Substitutions in a minibinder against a DUF4242 domain-containing protein

The binder covers a surface of the DUF4242 domain-containing protein where loops rich in glycine, proline and hydrophobic residues lie beside helices and a strand that bear charged side chains. It is a 91-residue minibinder and meets this surface mainly with its third and fourth helices. All structures and effects described here come from computation, and none from experiment.

Target sequence: MGRYVIERELPGAGELDEQQLHDISARSNEVLAGMSHIEWVQSWVTDDKLYCVYDAANPEDIAEHARQGGFPCDRVSPVTGTISPETGR

Starting binder sequence: YSEEIQRNLQKLRRLIEGGGPFSDMIRTVESAVELAGIIRARSLHRDLKILLGYLRDLKASGISPKEPERVAFMTVFLRAAEKKIERIMAQ

Modelled complex:
């Protein structure tokens, strides 16, 4: 299992309302239910872009999740490390 | 040309609400992309190109244009473009 950050270009994403975000999340969960070795961790929604974090055995499953769900998948970046305020203590 | 872009976006809205097909949506957006380029509306042009790529991806994947979540995403793209052309025309 590796961790990946996915960038999804979605102009107007910041205007998605609660119901729309629920429906998007539910669709993602439906697609993931039919897949193994991939786990959705969290997504951040910004004005025109989503930043999504997944754990997956291989990045091809991330692309397949996006294809099945109809989600943009513009860049997939492997996480090679993390830092936080705790790291600098 | 701004009015033509707006008419293209109105046509796109009708296509989305009517459930497709993606081929008609793609042709409509291609026209809007070209016109946005001619008037040098860079931000609108960029958004329309992103939308065009998304529509092409959906068509290639065989996903129905009537799926509620697809309609929601296409509508978000469309709304963003509509706001930008409205600003251009108000100037």
């Amino acid at each position: 299992m590796g961790r990946y950050v996915i960038e999804r270009e979605l102009p107007g994403a910041g205007e998605l309302d609660e119901q729309q975000l629920h429906d998007i999340s539910a669709r993602s969960n439906e697609v993931l239910a039919g897949m193994s070795h991939i786990e959705w961790v969290q997504s951040w929604v910004t004005d025109d872009k989503l930043y999504c974090v997944y754990d997956a055995a291989n990045p091809e499953d991330i692309a397949e999740h996006a294809r099945q769900g109809g989600f943009p998948c513009d860049r997939v970046s492997p996480v090679t490390g993390t830092i936080s305020p705790e790291t600098g203590r | 040309y701004s009015e033509e872009i707006q008419r293209n976006l109105q046509k796109l809205r009708r296509l989305i609400e009517g459930g497709g097909p993606f081929s008609d949506m793609i042709r409509t957006v291609e026209s809007a992309v070209e016109l946005a380029g001619i008037i040098r509306a860079r931000s609108l042009h960029r958004d329309l190109k992103i939308l065009l790529g998304y529509l092409r991806d959906l068509k290639a994947s065989g996903i129905s244009p009537k799926e509620p979540e697809r309609v929601a995403f296409m509508t978000v793209f469309l709304r963003a473009a509509e706001k930008k052309i409205e600003r251009i025309m108000a100037q």

Each substitution is made in the binder and judged against the working design, the best so far, which at first is the starting sequence.

Problem. What do I50->Q in helix 3 and I63->T in a loop do together?

Solution. They are predicted to be deleterious and are dropped. Binder I50 rests against target P11, while I63 only grazes target R67, Q68 and G70. The variant cannot be placed reliably. Losing hydrophobic surface may be the cost, but neither substitution can be blamed alone.

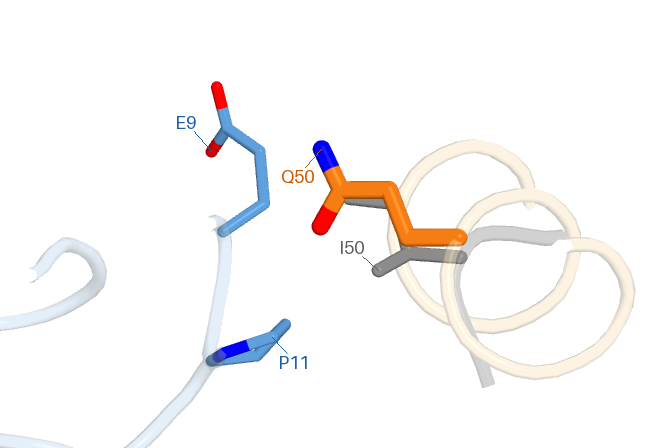
I50->Q near target E9 and P11, with the old side chain gray, the new one orange and target residues blue. Each close-up shows one of several predicted models, with close polar atoms joined by dashes; the text goes by what most predictions agree on, which may be fewer bonds.

Problem. How does the design with R70->V in helix 4 fare?

Solution. Predicted binding is much stronger, and this becomes the working design. The arginine packs against target G70, which the valine hardly reaches, so added contact does not explain the gain. A long, charged side chain may be costly to confine against this glycine-containing loop.

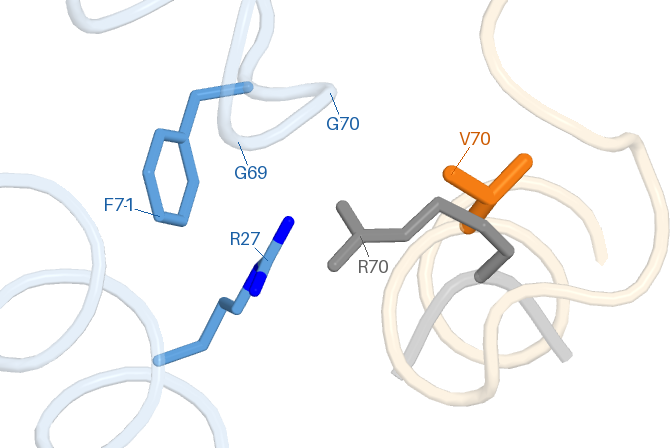
R70->V with target R27, G69, G70 and F71.

Problem. What follows from pairing D47->Y in helix 3 with F77->W in helix 4?

Solution. The pair is predicted to destabilize the complex greatly and is discarded. Beforehand, binder D47 touches target P11, and F77 touches target L10 and P11. Afterwards no dependable arrangement emerges. The larger rings may crowd the proline, though their separate effects are unknown here.

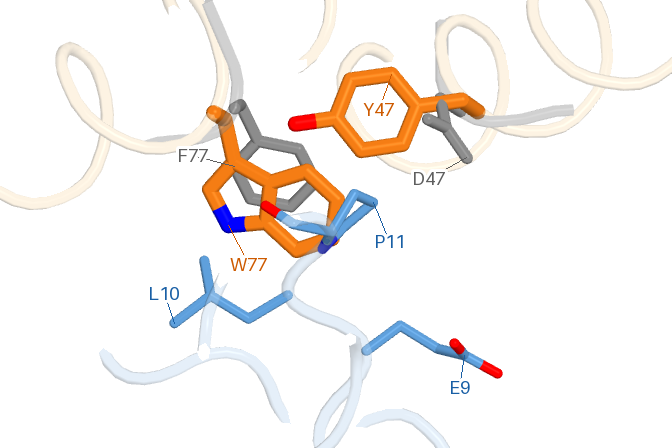
F77->W and D47->Y, laid onto the earlier pose, with target E9, L10 and P11.

Problem. What is the effect of D47->T in helix 3?

Solution. It is expected to hurt, so aspartate stays. Both side chains lie against target P11. Threonine removes a negative charge and adds a branch near the backbone, which helices tend to disfavor, but the contacts reveal no cause.

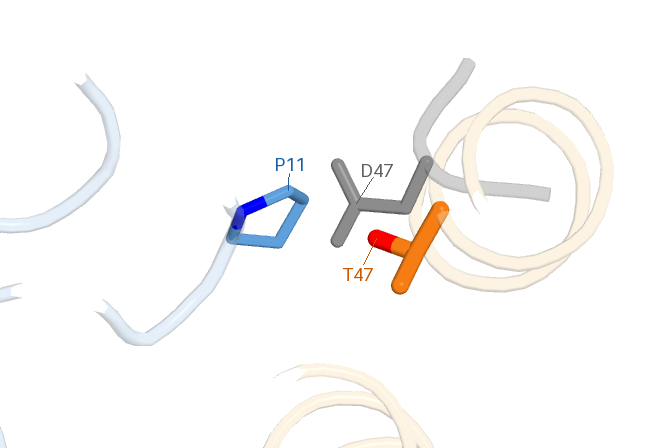
D47->T beside target P11.

Problem. How does Y54->N in helix 3 affect the complex?

Solution. Predicted binding is far weaker, and tyrosine is retained. Binder Y54 hydrogen-bonds to the backbone of target G70 and packs against target P72, whereas the variant has no trustworthy pose. Asparagine can form hydrogen bonds too, but probably lacks the reach, and it offers no ring to the proline.

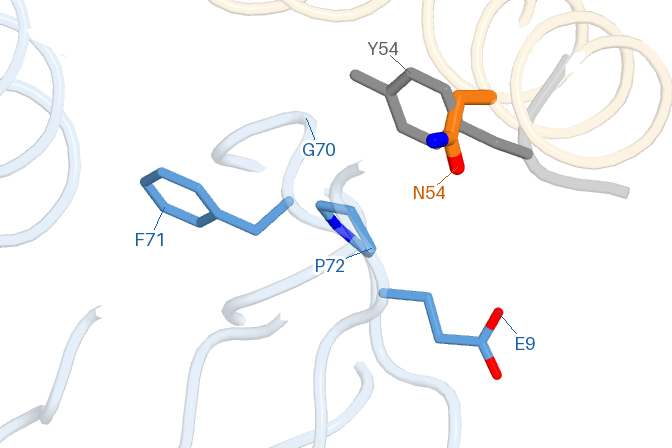
Y54->N with target E9, G70, F71 and P72.

Problem. What happens with S61->M in helix 3?

Solution. This substitution is predicted to be deleterious and is set aside. Serine and methionine both sit against target R67. The longer side chain finds no new partner, and the contacts leave the loss unexplained.

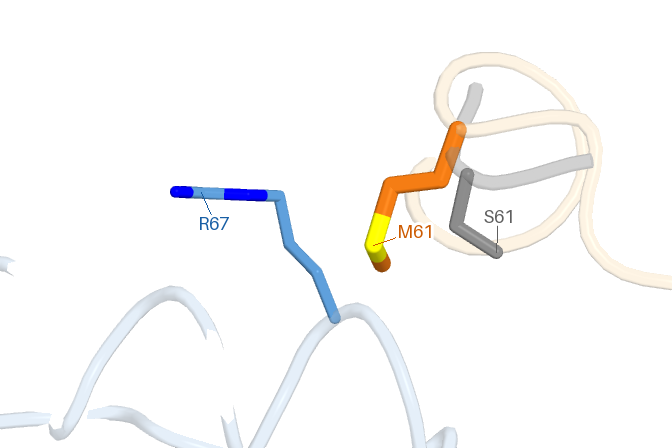
S61->M beside target R67.

Problem. How does D47->L in helix 3 compare with the working design?

Solution. It is expected to hurt badly and is not kept. Leucine meets target P11 just as aspartate does, so the contacts do not account for the penalty. A neighboring proline does not guarantee that a hydrophobic side chain will help.

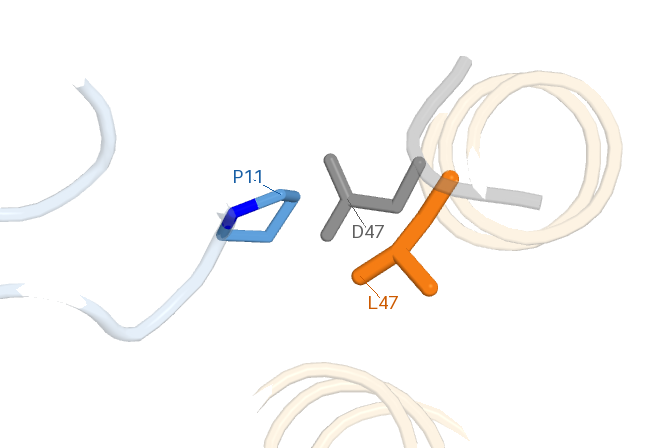
D47->L beside target P11.

Problem. What results from I63->Y in the loop together with V76->Y in helix 4?

Solution. Predicted binding is much weaker, and both are dropped. Binder I63 skims target R67 through G70, while Y63 packs against R67 and hydrogen-bonds to the backbones of R67 and Q68. Binder V76 lies against target L10, G12 and L16, while Y76 meets L10, P11 and L16 and hydrogen-bonds to the backbones of P11, G12 and A13.

Elsewhere, binder L58 loses target G70, binder A80 loses target P11, and binder K83 loses its salt bridge to target E15. The bulkier side chains may make their new bonds at the expense of the overall fit.

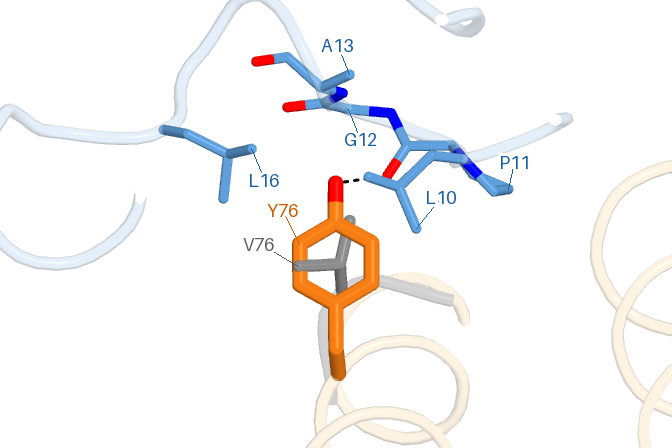
V76->Y with target L10, P11, G12, A13 and L16.

Problem. What does K83->N in helix 4 do?

Solution. It is predicted to be neutral, and the working design stands. Lysine forms a salt bridge with target E15, which asparagine only brushes. A new salt bridge between binder E67 and target R27 may compensate, or the original may contribute little.

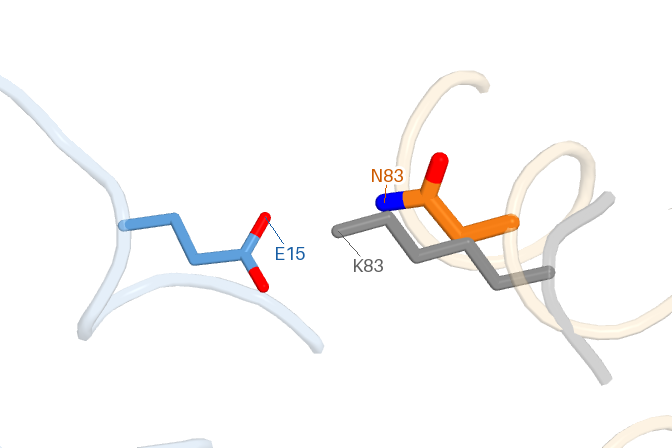
K83->N beside target E15.

Problem. How does a design with L58->R in helix 3 and E69->K in helix 4 fare?

Solution. The pair is predicted to be strongly deleterious and is rejected. Binder L58 rests on target G70, and binder E69 forms a salt bridge with target R27. The variant's placement is uncertain. Repulsion between the new lysine and target R27 is plausible, but the arginine at binder position 58 could also be responsible.

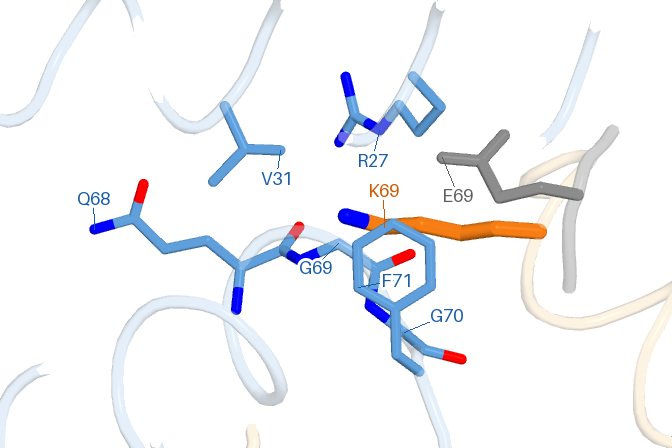
E69->K, laid onto the earlier pose, with target R27, V31 and Q68 through F71.

Problem. What is the combined effect of Y54->L in helix 3 and A80->G in helix 4?

Solution. They are predicted to destabilize the complex severely, so neither is kept. Binder Y54 engages target G70 and P72, and A80 touches target P11, but the variant yields no reliable pose. Leucine cannot supply tyrosine's hydrogen bond, while glycine removes a methyl group and tends to loosen helices. Either could contribute.

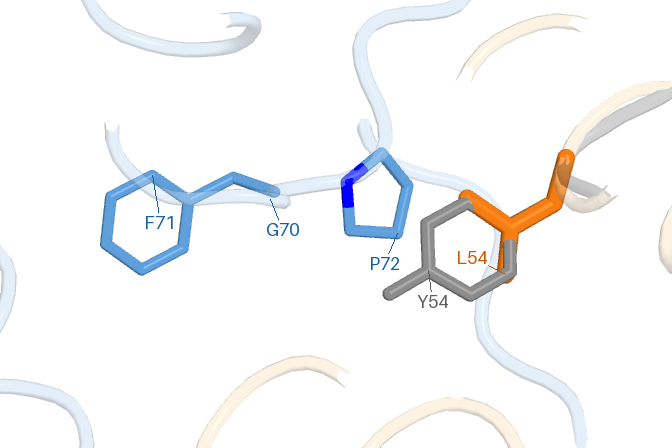
Y54->L, laid onto the earlier pose, with target G70, F71 and P72.

Problem. What happens when S61->E in helix 3 accompanies F73->Y in helix 4?

Solution. Predicted binding is far weaker, and the design is discarded. Binder position 61 still meets target R67, and position 73 still meets target L10, I24, F71 and P72. These unchanged partners give no explanation, although burying a hydroxyl among hydrophobic residues is one possible cost.

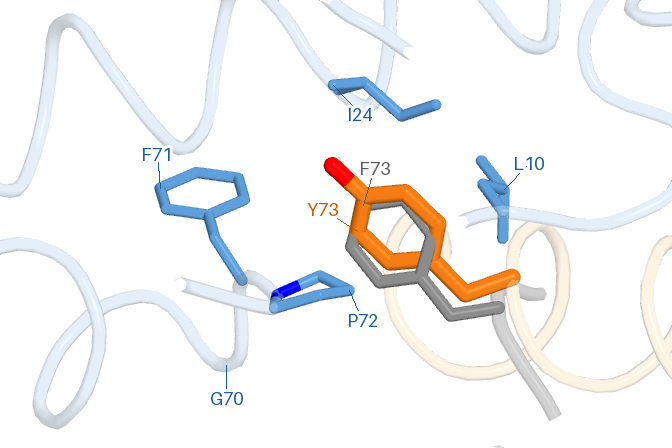
F73->Y with target L10, I24, G70, F71 and P72.

Problem. How does K83->R in helix 4 compare with the working design?

Solution. Predicted binding is about the same, and lysine remains. Either positive side chain forms the salt bridge with target E15. Since asparagine is also tolerated, this position appears undemanding.

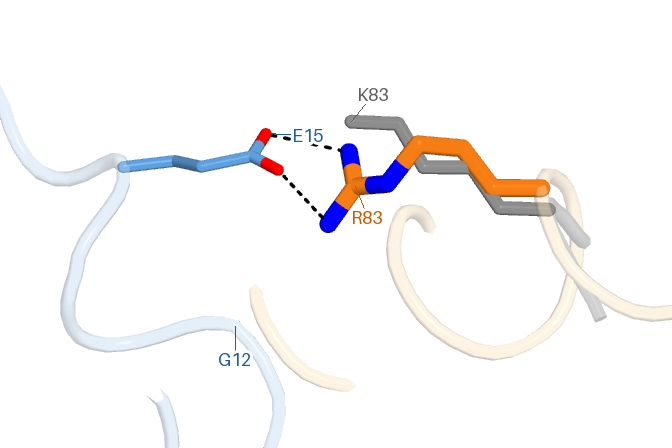
K83->R with target G12 and E15.

Problem. What is the effect of F77->Q in helix 4?

Solution. It is predicted to stabilize the complex greatly and joins R70->V in the working design. Glutamine packs against target L10 and P11, as phenylalanine does. In addition, binder P68, E69 and A72 gain contacts with target D23, I24 and Q20, respectively. The slimmer side chain may let helix 4 settle closer to that target helix.

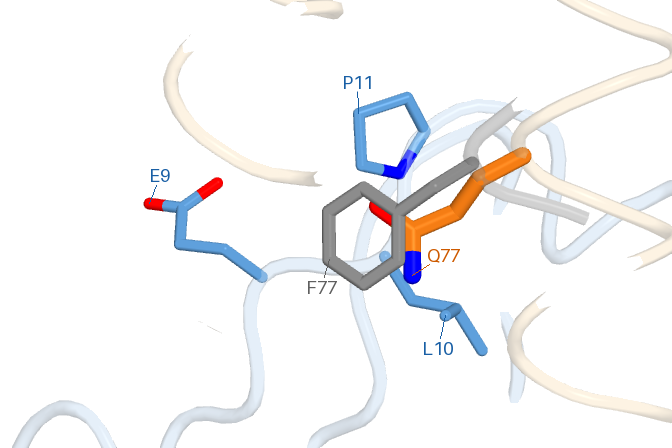
F77->Q with target E9, L10 and P11.

Problem. What does R46->F in helix 3 do?

Solution. It is expected to hurt greatly, so arginine stays. Binder R46 forms a salt bridge with E9 on a target strand, and with phenylalanine the binder cannot be positioned with confidence. An uncharged ring cannot replace that pairing, which suggests the charge matters here.

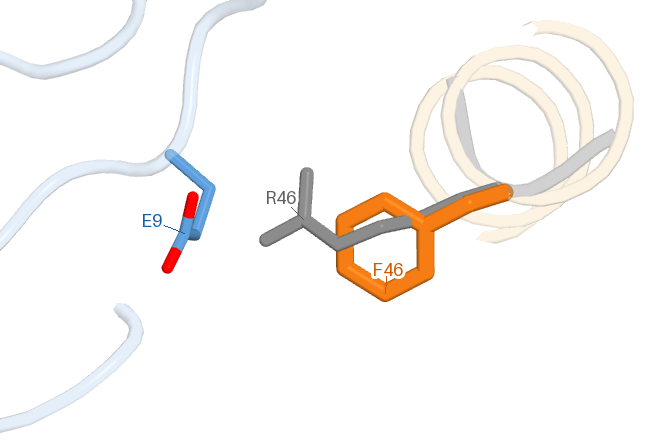
R46->F, laid onto the earlier pose, beside target E9.

Problem. What follows from Y54->K in helix 3 combined with A72->L in helix 4?

Solution. The combination is predicted to be highly deleterious and is dropped. Binder Y54 lies against target G70 and P72, and A72 against target Q20 and I24. The variant's contacts cannot be assigned. Lysine gives up the aromatic ring and leucine may crowd the target helix, but this design cannot separate the two.

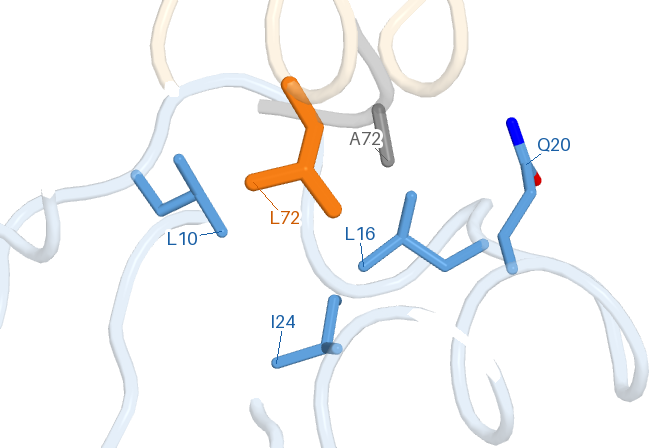
A72->L with target L10, L16, Q20 and I24.

Problem. How does the design with L58->A in helix 3 fare?

Solution. The substitution is predicted to be neutral, and leucine is retained. Leucine touches target G70, whereas alanine has no consistent target partner. That contact therefore seems to add little.

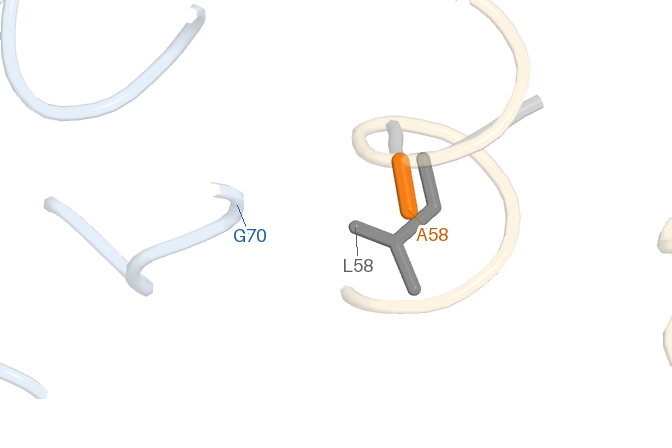
L58->A near target G70.

Problem. What do E69->G and F73->M, both in helix 4, do together?

Solution. They are predicted to be beneficial, and both enter the working design. Binder E69 contacts target I24 and G69 and forms a salt bridge with R27, while the glycine only grazes target D23 and I24. Methionine keeps phenylalanine's contacts with target L10, I24 and F71 but gives up G70 and P72.

Elsewhere, binder S61 gains packing and a backbone hydrogen bond with target R67, binder E67 comes against target R27, and binder A80 leaves target P11. A small repositioning of the binder may explain the gain, which cannot be credited to either substitution alone.

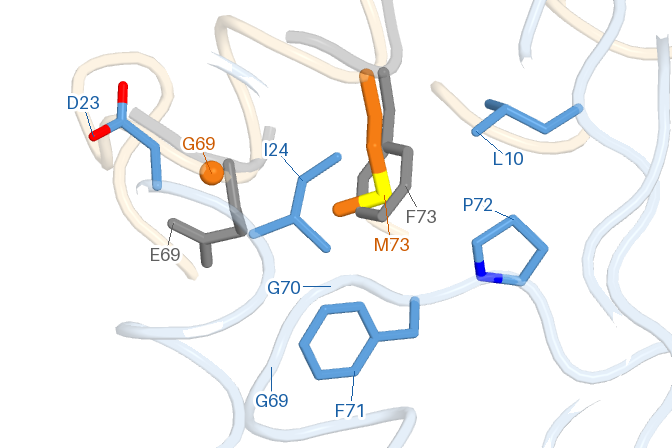
F73->M and E69->G with target L10, D23, I24 and G69 through P72.

Problem. What is the effect of D47->Y in helix 3 on its own?

Solution. Predicted binding is essentially unchanged, so aspartate stays. Tyrosine keeps the contact with target P11 and adds a hydrogen bond to target D48, while binder A80 regains P11. These gains may offset the loss of aspartate. The working design has also changed since threonine and leucine were tried, which limits comparison.

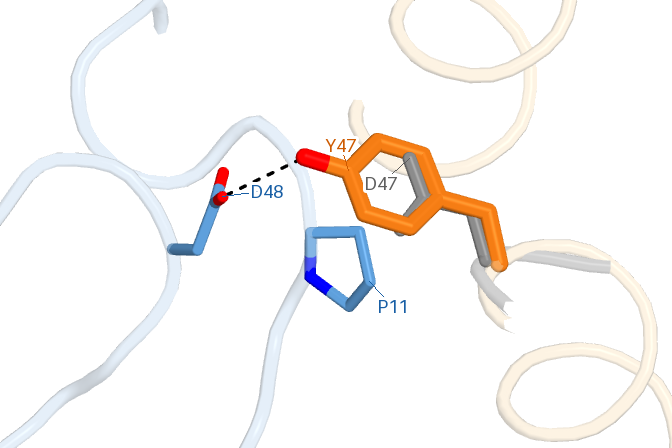
D47->Y with target P11 and D48.

The best design overall carries R70->V, F77->Q, E69->G and F73->M. Its predicted binding is much stronger than that of the start, and its interface is modelled with confidence.

Final binder sequence: YSEEIQRNLQKLRRLIEGGGPFSDMIRTVESAVELAGIIRARSLHRDLKILLGYLRDLKASGISPKEPGVVAMMTVQLRAAEKKIERIMAQ

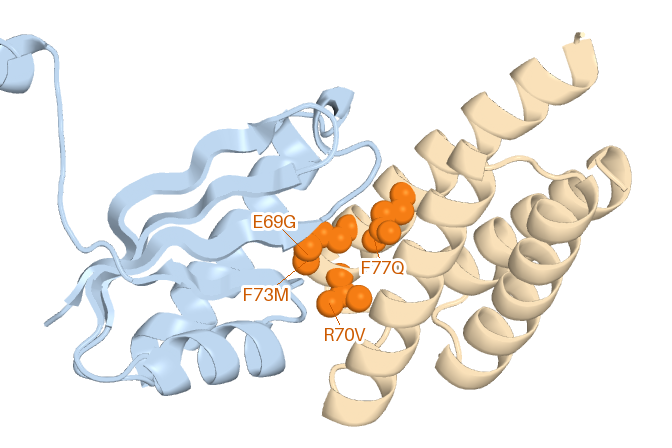
The whole final complex, with the target pale blue, the binder pale orange and side chains that differ from the start as orange spheres.

On binder helix 3, the predictions favor arginine at 46 to pair with target E9, and tyrosine at 54 to reach the backbone of target G70 and cover P72. Beside target P11, they favor aspartate at 47 over threonine or leucine, with tyrosine tolerated in the final design. Isoleucine at 50 may also matter, though it is tested only in a pair.

On helix 4, they favor side chains of moderate size: valine over arginine at 70, and glutamine over phenylalanine at 77 against target L10 and P11. Paired substitutions suggest, less firmly, a hydrophobic methionine at 73 against target L10, I24 and F71, along with glycine at binder position 69, alanine at 72 and valine at 76. Binder positions 58 and 83 tolerate the single substitutions tried.

The predictions argue against replacing binder R46 or Y54 and, more tentatively, against adding bulk along the contact face of helix 4 or placing positive charge opposite target R27. On this surface, they appear to reward overall fit more than additional hydrogen bonds.